# Redesigning a nanobody against an algal Cx9C protein

The target is the IMS import disulfide relay-system CHCH-CHCH-like Cx9C domain-containing protein from Chlorellaceae, possibly a single domain of it.

Target sequence: MWPFKGEKPLTEEQQARLRRKCGLMVVTLRNCLAANKTRPGTCNNLDTQVVHCYAEVLDPALAAAHEDCFTKAVNSRRDPPYTACQGQAQAMRSALAKRKLYPFADR

Starting nanobody, numbered sequentially along the chain: EVQLVESGGGLVQAGGSLRLFCAASGFTVRKYPIAWLRQAPGKRREWVALIFIRGFKYYADSVKDRFTISRDNAKNTVSLQMNSLKPEDTAIYFCARDGDDGGILWGQGTQVTVSS

A model of the two together, with the target as the first chain:
Amino acid sequence: MWPFKGEKPLTEEQQARLRRKCGLMVVTLRNCLAANKTRPGTCNNLDTQVVHCYAEVLDPALAAAHEDCFTKAVNSRRDPPYTACQGQAQAMRSALAKRKLYPFADR
Amino acid sequence: EVQLVESGGGLVQAGGSLRLFCAASGFTVRKYPIAWLRQAPGKRREWVALIFIRGFKYYADSVKDRFTISRDNAKNTVSLQMNSLKPEDTAIYFCARDGDDGGILWGQGTQVTVSS
């Protein structure tokens, strides 16, 4: 019925935290993607922020690694640098993909 | 208990400016993403701007470079500075937060009317 094949189902607490902390970000990302279907990459920064929000709930060590990198980049430029910290962002995306939560497009 | 109250709306000429305020009570604005959305007559509610917990800001293309979202943690408010207003910006503007049980927590909204 529910075979464990390297992925655990989300707990009710995890689902609630995701809705409570990341819901508006997901809605905003979906609106961005719908408005920019012919311009790939336009929503990449927003995508990374939503990925980080999910990782804080589901893979906190990966989220912390990205946060450390992201905070330094933001403090040095005051702009949100979606091109910075790509290794940490990719690690988070890969972890979410194993849970079948990423990519957010075509949800 | 948890509330969002919008203010600052009104009637303004095209090309003018307004600043909207969202006052939060029952929670700290720094701990939640806060959005501005708007609903024009006969249209669906559309998002306008979002400020992330991490301070990152994102805008709808239609308002980019004209609107600025800001957060004042000391006053526990979020604001929306709206410049170069156009008649198509006429709408009820809402600030919003994610609800604790799912869904979206809305304020009551503030009317913005832009005359040509």
């Amino acid at each position: 019925m529910w075979p464990f094949k390297g992925e655990k189902p989300l707990t009710e607490e995890q689902q609630a935290r995701l809705r409570r902390k990341c819901g508006l970000m997901v809605v905003t990302l979906r609106n961005c993607l719908a408005a920019n279907k012919t311009r790939p990459g336009t929503c990449n920064n927003l995508d990374t922020q939503v990925v980080h929000c999910y990782a804080e709930v589901l893979d906190p060590a990966l989220a912390a690694a990205h946060e450390d990198c992201f905070t330094k980049a933001v403090n040095s430029r005051r702009d949100p640098p979606y091109t910075a910290c790509q290794g940490q962002a990719q690690a988070m995306r890969s972890a979410l993909a194993k849970r079948k939560l990423y990519p957010f497009a075509d949800r | 208990e948890v509330q969002l109250v919008e203010s600052g709306g009104g009637l303004v000429q095209a090309g003018g400016s307004l600043r909207l305020f969202c006052a939060a009570s029952g929670f700290t604005v720094r701990k939640y993403p806060i959005a501005w959305l708007r609903q024009a007559p006969g249209k669906r509610r559309e998002w306008v701007a979002l400020i992330f917990i991490r301070g990152f800001k994102y805008y709808a293309d239609s308002v980019k470079d004209r609107f600025t979202i800001s957060r004042d943690n000391a006053k526990n408010t979020v604001s929306l500075q709206m410049n170069s207003l156009k008649p198509e910006d006429t709408a009820i503007y809402f600030c919003a937060r994610d609800g604790d049980d799912g869904g979206i927590l809305w304020g009551q909204g503030t009317q913005v009317t832009v005359s040509s």

Every structure and outcome here is computed, and none rests on a binding measurement.

1. Q: What does L50→F + G99→D do to the starting design, our first incumbent? In CDR2, L50 rests against target M25 and T28, while G99 in CDR3 grazes target R20. A: The variant comes out far behind in the prediction, with no reliable binding pose. The larger ring may crowd the target helix, though the new charge at 99 could also be responsible.

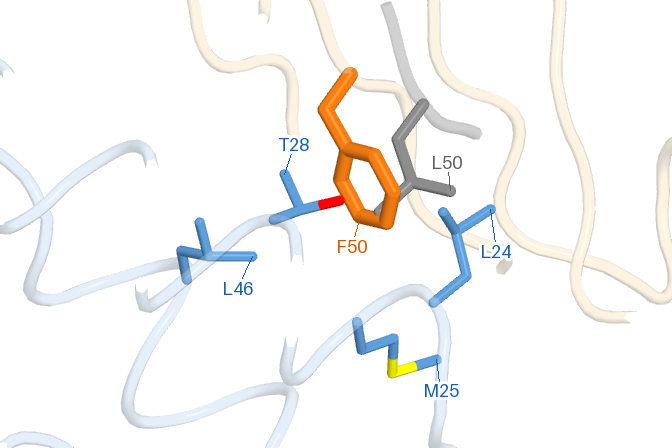
L50→F beside target L24, M25, T28 and L46, with the old side chain gray, the new one orange and target residues blue. In every panel, a dashed line is a polar contact in that particular model; the text counts only contacts that most of the models share.

2. Q: How does Y58→M + R97→A fare? Y58 in CDR2 lies against target T28, C32 and L46, and R97 in CDR3 only brushes target L24. A: This variant is expected to be a weaker binder. Its placement is uncertain, so contacts cannot explain why. Flexible methionine might fill the tyrosine's space poorly, or the arginine might help shape CDR3.

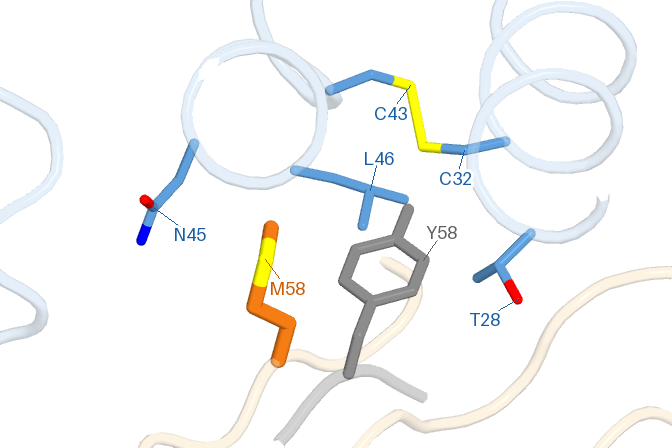
Y58→M with target T28, C32 and L46.

3. Q: What about L50→H + F52→Y in CDR2? Both original side chains touch target M25, with L50 also meeting T28 and F52 reaching L46 and Q49. A: The prediction puts it far behind and settles on no convincing pose. Both substitutions bring polar groups to a largely greasy patch, where they may shed water without finding hydrogen-bond partners.

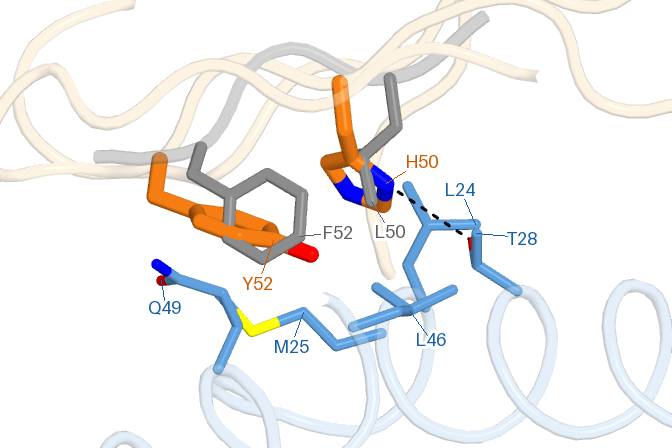
L50→H + F52→Y near target M25, T28, L46 and Q49.

4. Q: Where does R97→W + D98→I land? R97 has only its light touch on target L24, but D98 nestles against target R20, G23 and L24 and hydrogen-bonds to the backbone of the last two. A: It lands behind in the prediction, without a dependable pose. Isoleucine's side chain cannot hydrogen-bond, a plausible cost, although the bulky tryptophan may contribute.

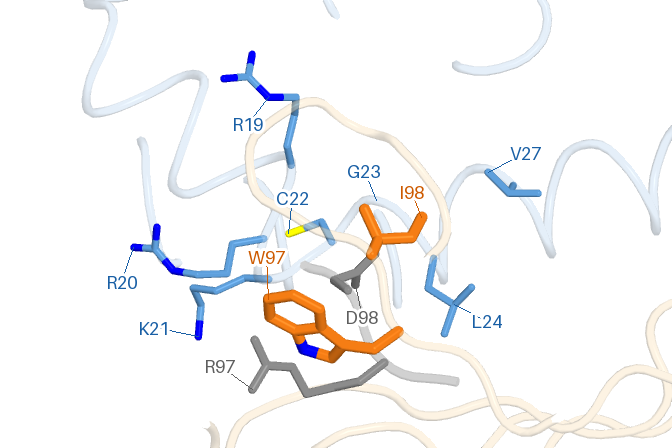
R97→W + D98→I by target R20, G23 and L24.

5. Q: What follows from R54→K + F56→I + Y58→F, all in CDR2? R54 forms a salt bridge with target E67, hydrogen-bonds to Q49, H52 and H66, and leans on H52 and F70. Binder F56 touches target N45, Q49 and P80, and Y58 covers target T28, C32 and L46. A: A weaker binder is expected, and the model cannot place it with confidence. Lysine keeps the charge at 54 and phenylalanine keeps the ring at 58, so the lost ring at 56 is a suspect, though an unproven one.

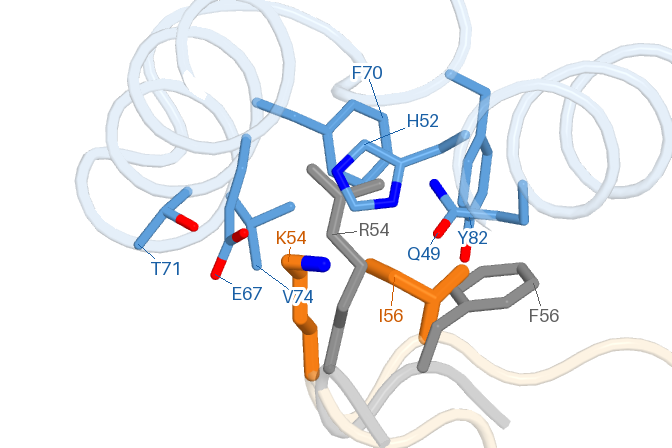
R54→K + F56→I with target Q49, H52, E67 and F70.

6. Q: And F52→L + Y58→F? F52 sits against target M25, L46 and Q49, and Y58 against target T28, C32 and L46. A: The variant comes out ahead in the prediction and becomes the incumbent, carrying both substitutions forward. L52 retains target M25 and Q49, while F58 retains L46. The contacts shrink, so they do not explain the gain. Perhaps trimmer, wholly nonpolar side chains let CDR2 settle more comfortably.

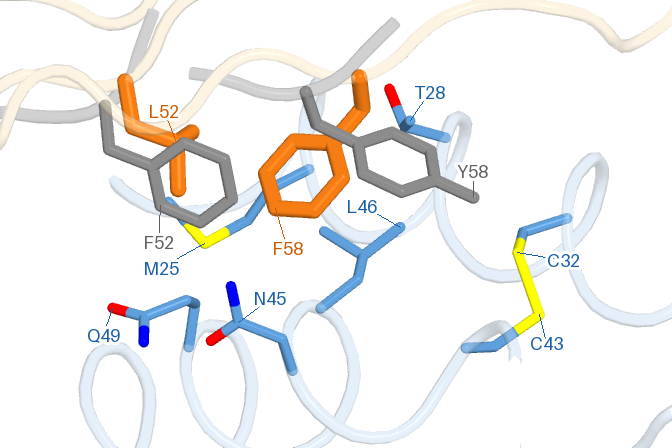
F52→L + Y58→F among target M25, T28, L46 and Q49.

7. Q: How does A35→Q + R54→S compare with this incumbent? A35 in CDR1 touches target L24. R54 now pairs with target E67, hydrogen-bonds to Q49 and rests on F70. A: It is expected to be a much weaker binder, and no trustworthy pose emerges. Serine gives up the salt bridge, while glutamine may be too large and polar beside the target's leucine.

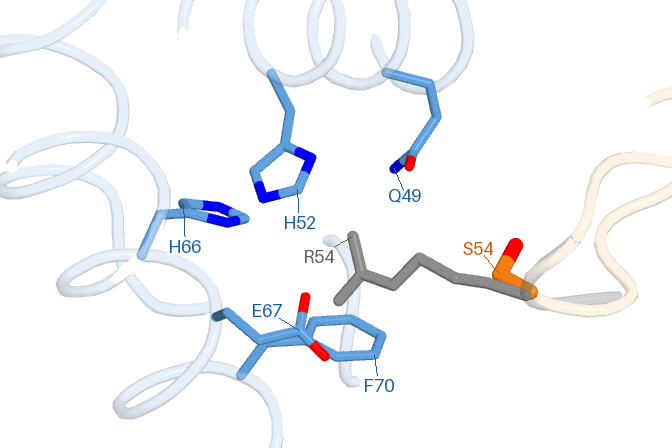
R54→S, overlaid on the incumbent's pose, near target Q49, E67 and F70.

8. Q: What happens with L52→R + R97→I + D98→K? L52 contacts target M25 and Q49, R97 skims target L24, and D98 holds the target's G23 and L24 backbone next to R20. A: The variant falls far behind in the prediction, its position unresolved. Lysine reverses the charge near target R20, and arginine brings a charge beside target M25. Either could be unfavorable.

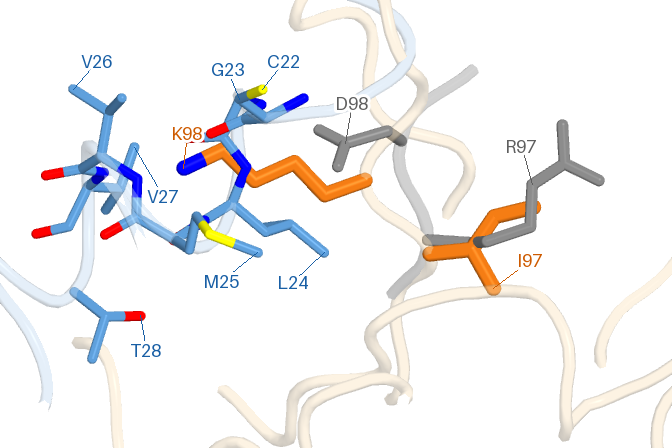
R97→I + D98→K, overlaid on the incumbent's pose, by target G23, L24 and V27.

9. Q: What is the effect of L50→A + L52→M + I104→F? L50 touches target M25 and T28, L52 touches target M25 and Q49, and I104 in CDR3 meets target L24. A: A much weaker binder is predicted. A50 keeps only target T28, M52 lies on T28, L46 and Q49, and F104 spreads over G23, L24 and V27. Binder R54 gains target Y82 but loses its hydrogen bond to Q49, and binder F58 picks up target T28. Neither 50 nor 52 now presses on target M25, which may outweigh the added contacts.

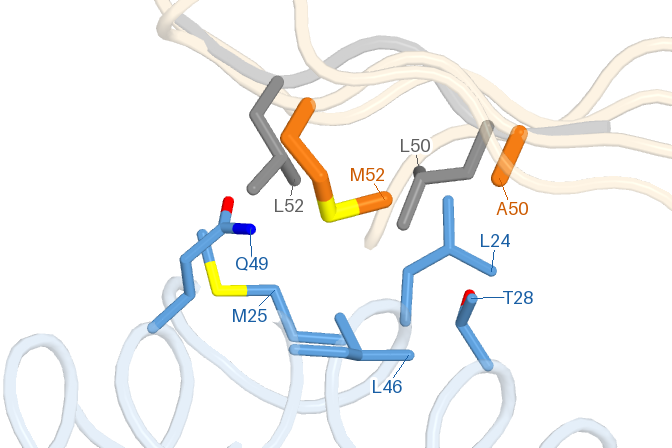
L50→A + L52→M around target M25, T28, L46 and Q49.

10. Q: How about L50→I + R54→L? L50 lies on target M25 and T28, and R54 engages target Q49, E67 and F70. A: This pair trails far behind in the prediction and yields no credible pose. The change at 50 is conservative, so the likelier cause is leucine's inability to pair with the negative charge of target E67.

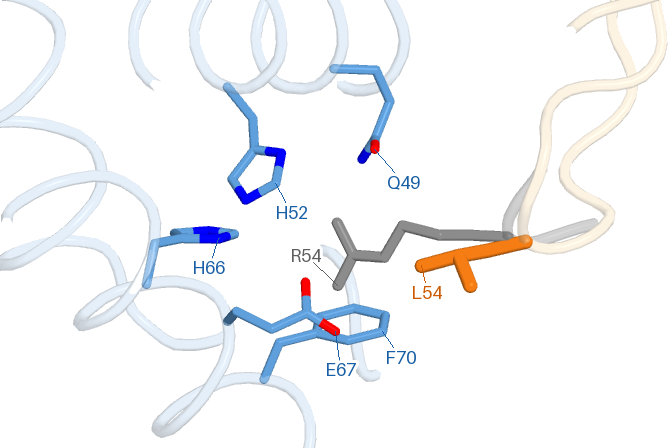
R54→L, overlaid on the incumbent's pose, with target Q49, E67 and F70.

11. Q: What comes of L50→T + L52→Q + F56→H? Between them, the two leucines cover target M25, T28 and Q49, while F56 sits among target N45, Q49, F70 and Y82. A: The result is expected to be a much weaker binder, with no well-defined pose. All three replacements are more polar, which probably undermines the hydrophobic face of CDR2.

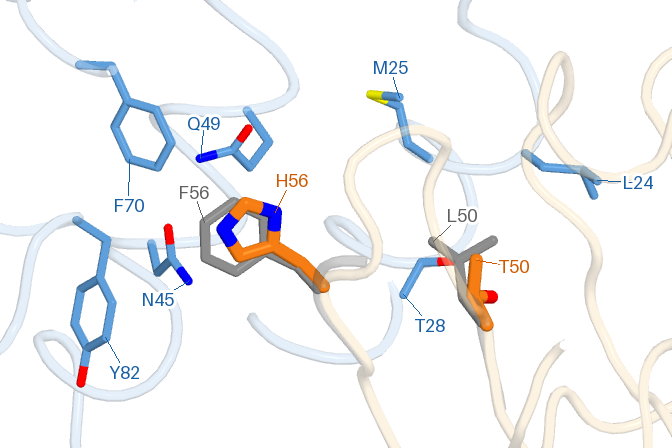
L50→T + F56→H, overlaid on the incumbent's pose, near target M25, T28, F70 and Y82.

12. Q: Where does R54→V + D100→Y stand? R54 has its salt bridge to target E67 and its contacts with Q49 and F70. D100 in CDR3 lightly touches target R20. A: It stands far behind in the prediction and cannot be placed reliably. As with serine and leucine, losing the positive charge at 54 is a likely cause, though an acid near target R20 disappears too.

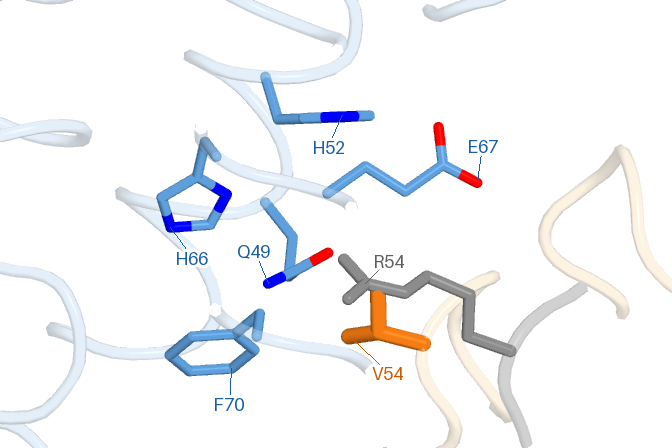
R54→V beside target Q49, E67 and F70.

13. Q: What does P33→L + L50→I + F58→L bring? P33 in CDR1 just skims target K21, L24 and M25. L50 rests on target M25 and T28, and F58 on target L46. A: This variant is expected to be a stronger binder and takes over as the incumbent. L33 sits against target L24 and M25, L58 reaches N45, L46 and Y82, and I50 only grazes M25, T28 and L46. Framework W47 gains target C32 and L46, plus a backbone hydrogen bond with N31. Binder L52 lets go of target M25, and binder F56 of N45 and Q49. The binder seems to reseat, with L33 taking over at M25, but no single substitution can be credited.

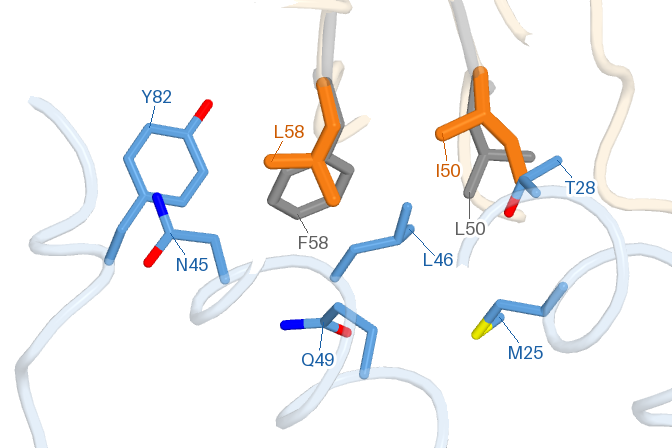
L50→I + F58→L, with the old binder overlaid on the new pose, among target M25, T28, N45, L46 and Y82.

14. Q: How does F56→I + G102→K do from here? F56 now lies against target F70 and V74, and G102 in CDR3 brushes target R19 and R20. A: The prediction leaves it far behind, with an uncertain pose. Isoleucine may be a poor stand-in for a ring beside target F70, and the target's arginines could repel the lysine.

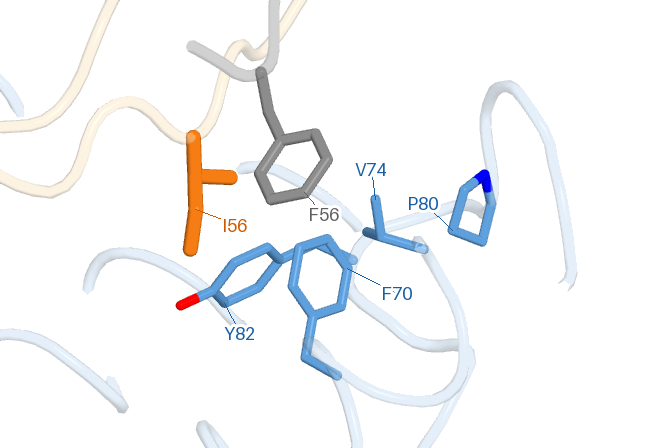
F56→I near target F70, V74 and Y82.

15. Q: And L58→I + G99→Y? L58 contacts target N45, L46 and Y82, while G99 makes slight contact with target R20. A: It is expected to be a much weaker binder and lacks a firm pose. Isoleucine branches closer to the backbone and may fit differently. Alternatively, CDR3 may need glycine's flexibility at 99, which would also fit the G99→D variant.

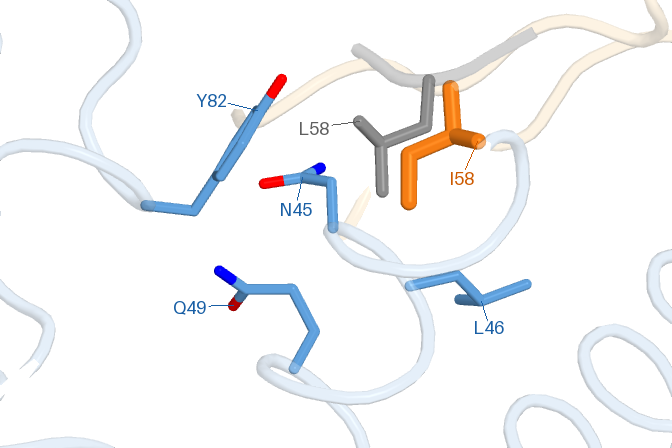
L58→I with target N45, L46, Q49 and Y82.

16. Q: What about I50→L + R54→K? I50 only grazes target M25, T28 and L46. R54 hydrogen-bonds to target Q49, rests on E67 and F70, and forms the salt bridge with E67. A: The variant comes out ahead in the prediction, and both substitutions are kept. The restored L50 sits against target T28. K54 keeps the salt bridge to E67 without the Q49 and F70 contacts, suggesting that charge is what matters most there. Lysine also appeared in variant 5, which fell behind, so the accompanying residues probably matter.

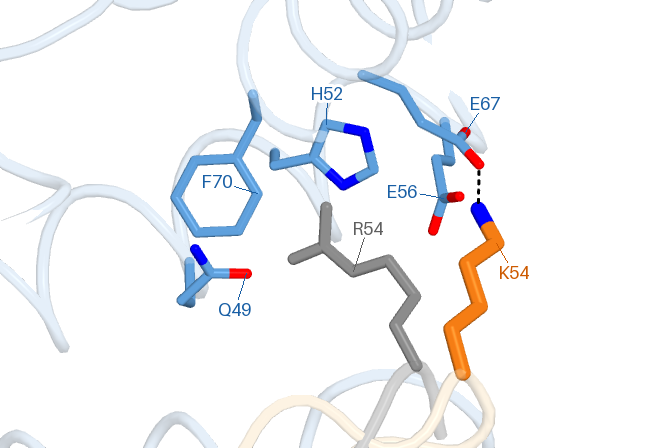
R54→K beside target Q49, E67 and F70.

The best design overall is variant 16, which carries P33→L + F52→L + R54→K + Y58→L relative to the start. It comes out far ahead of the starting nanobody in the prediction, with a confidently modelled interface.

Final sequence: EVQLVESGGGLVQAGGSLRLFCAASGFTVRKYLIAWLRQAPGKRREWVALILIKGFKLYADSVKDRFTISRDNAKNTVSLQMNSLKPEDTAIYFCARDGDDGGILWGQGTQVTVSS

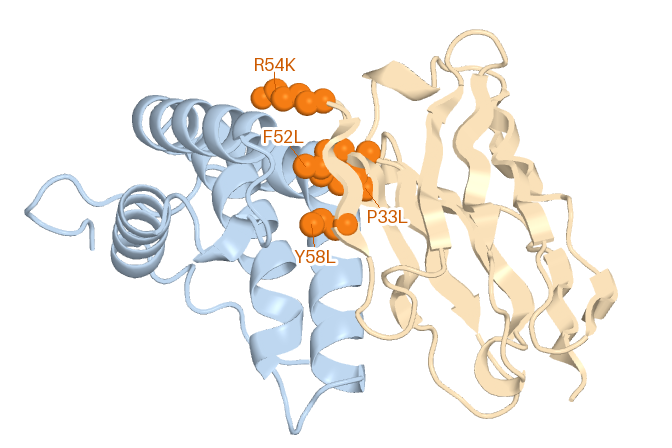
The final complex, with the target pale blue, the binder pale orange and side chains that differ from the start as orange spheres.

So what does this target want from a binder? The predictions favor a hydrophobic face built largely from medium-sized aliphatic side chains. Binder L33, A35, A96 and I104 gather around target L24, with L33 also covering M25. Binder W47, L50, L52 and L58 line the surface formed by target T28, C32, N45, L46 and Q49. An aromatic ring appears to suit binder position 56, against target F70, V74 and P81.

The predictions also favor two polar anchors: a positive side chain at binder 54 to pair with target E67, and aspartate at binder 98, near target R20 and hydrogen-bonded to the G23 and L24 backbone.

They disfavor polar or charged residues at binder 50 and 52, a neutral residue at 54, and replacing F56, D98 or the CDR3 glycines at 99 and 102. Every variant combines several substitutions, so these preferences are inferred from patterns and remain untested one position at a time.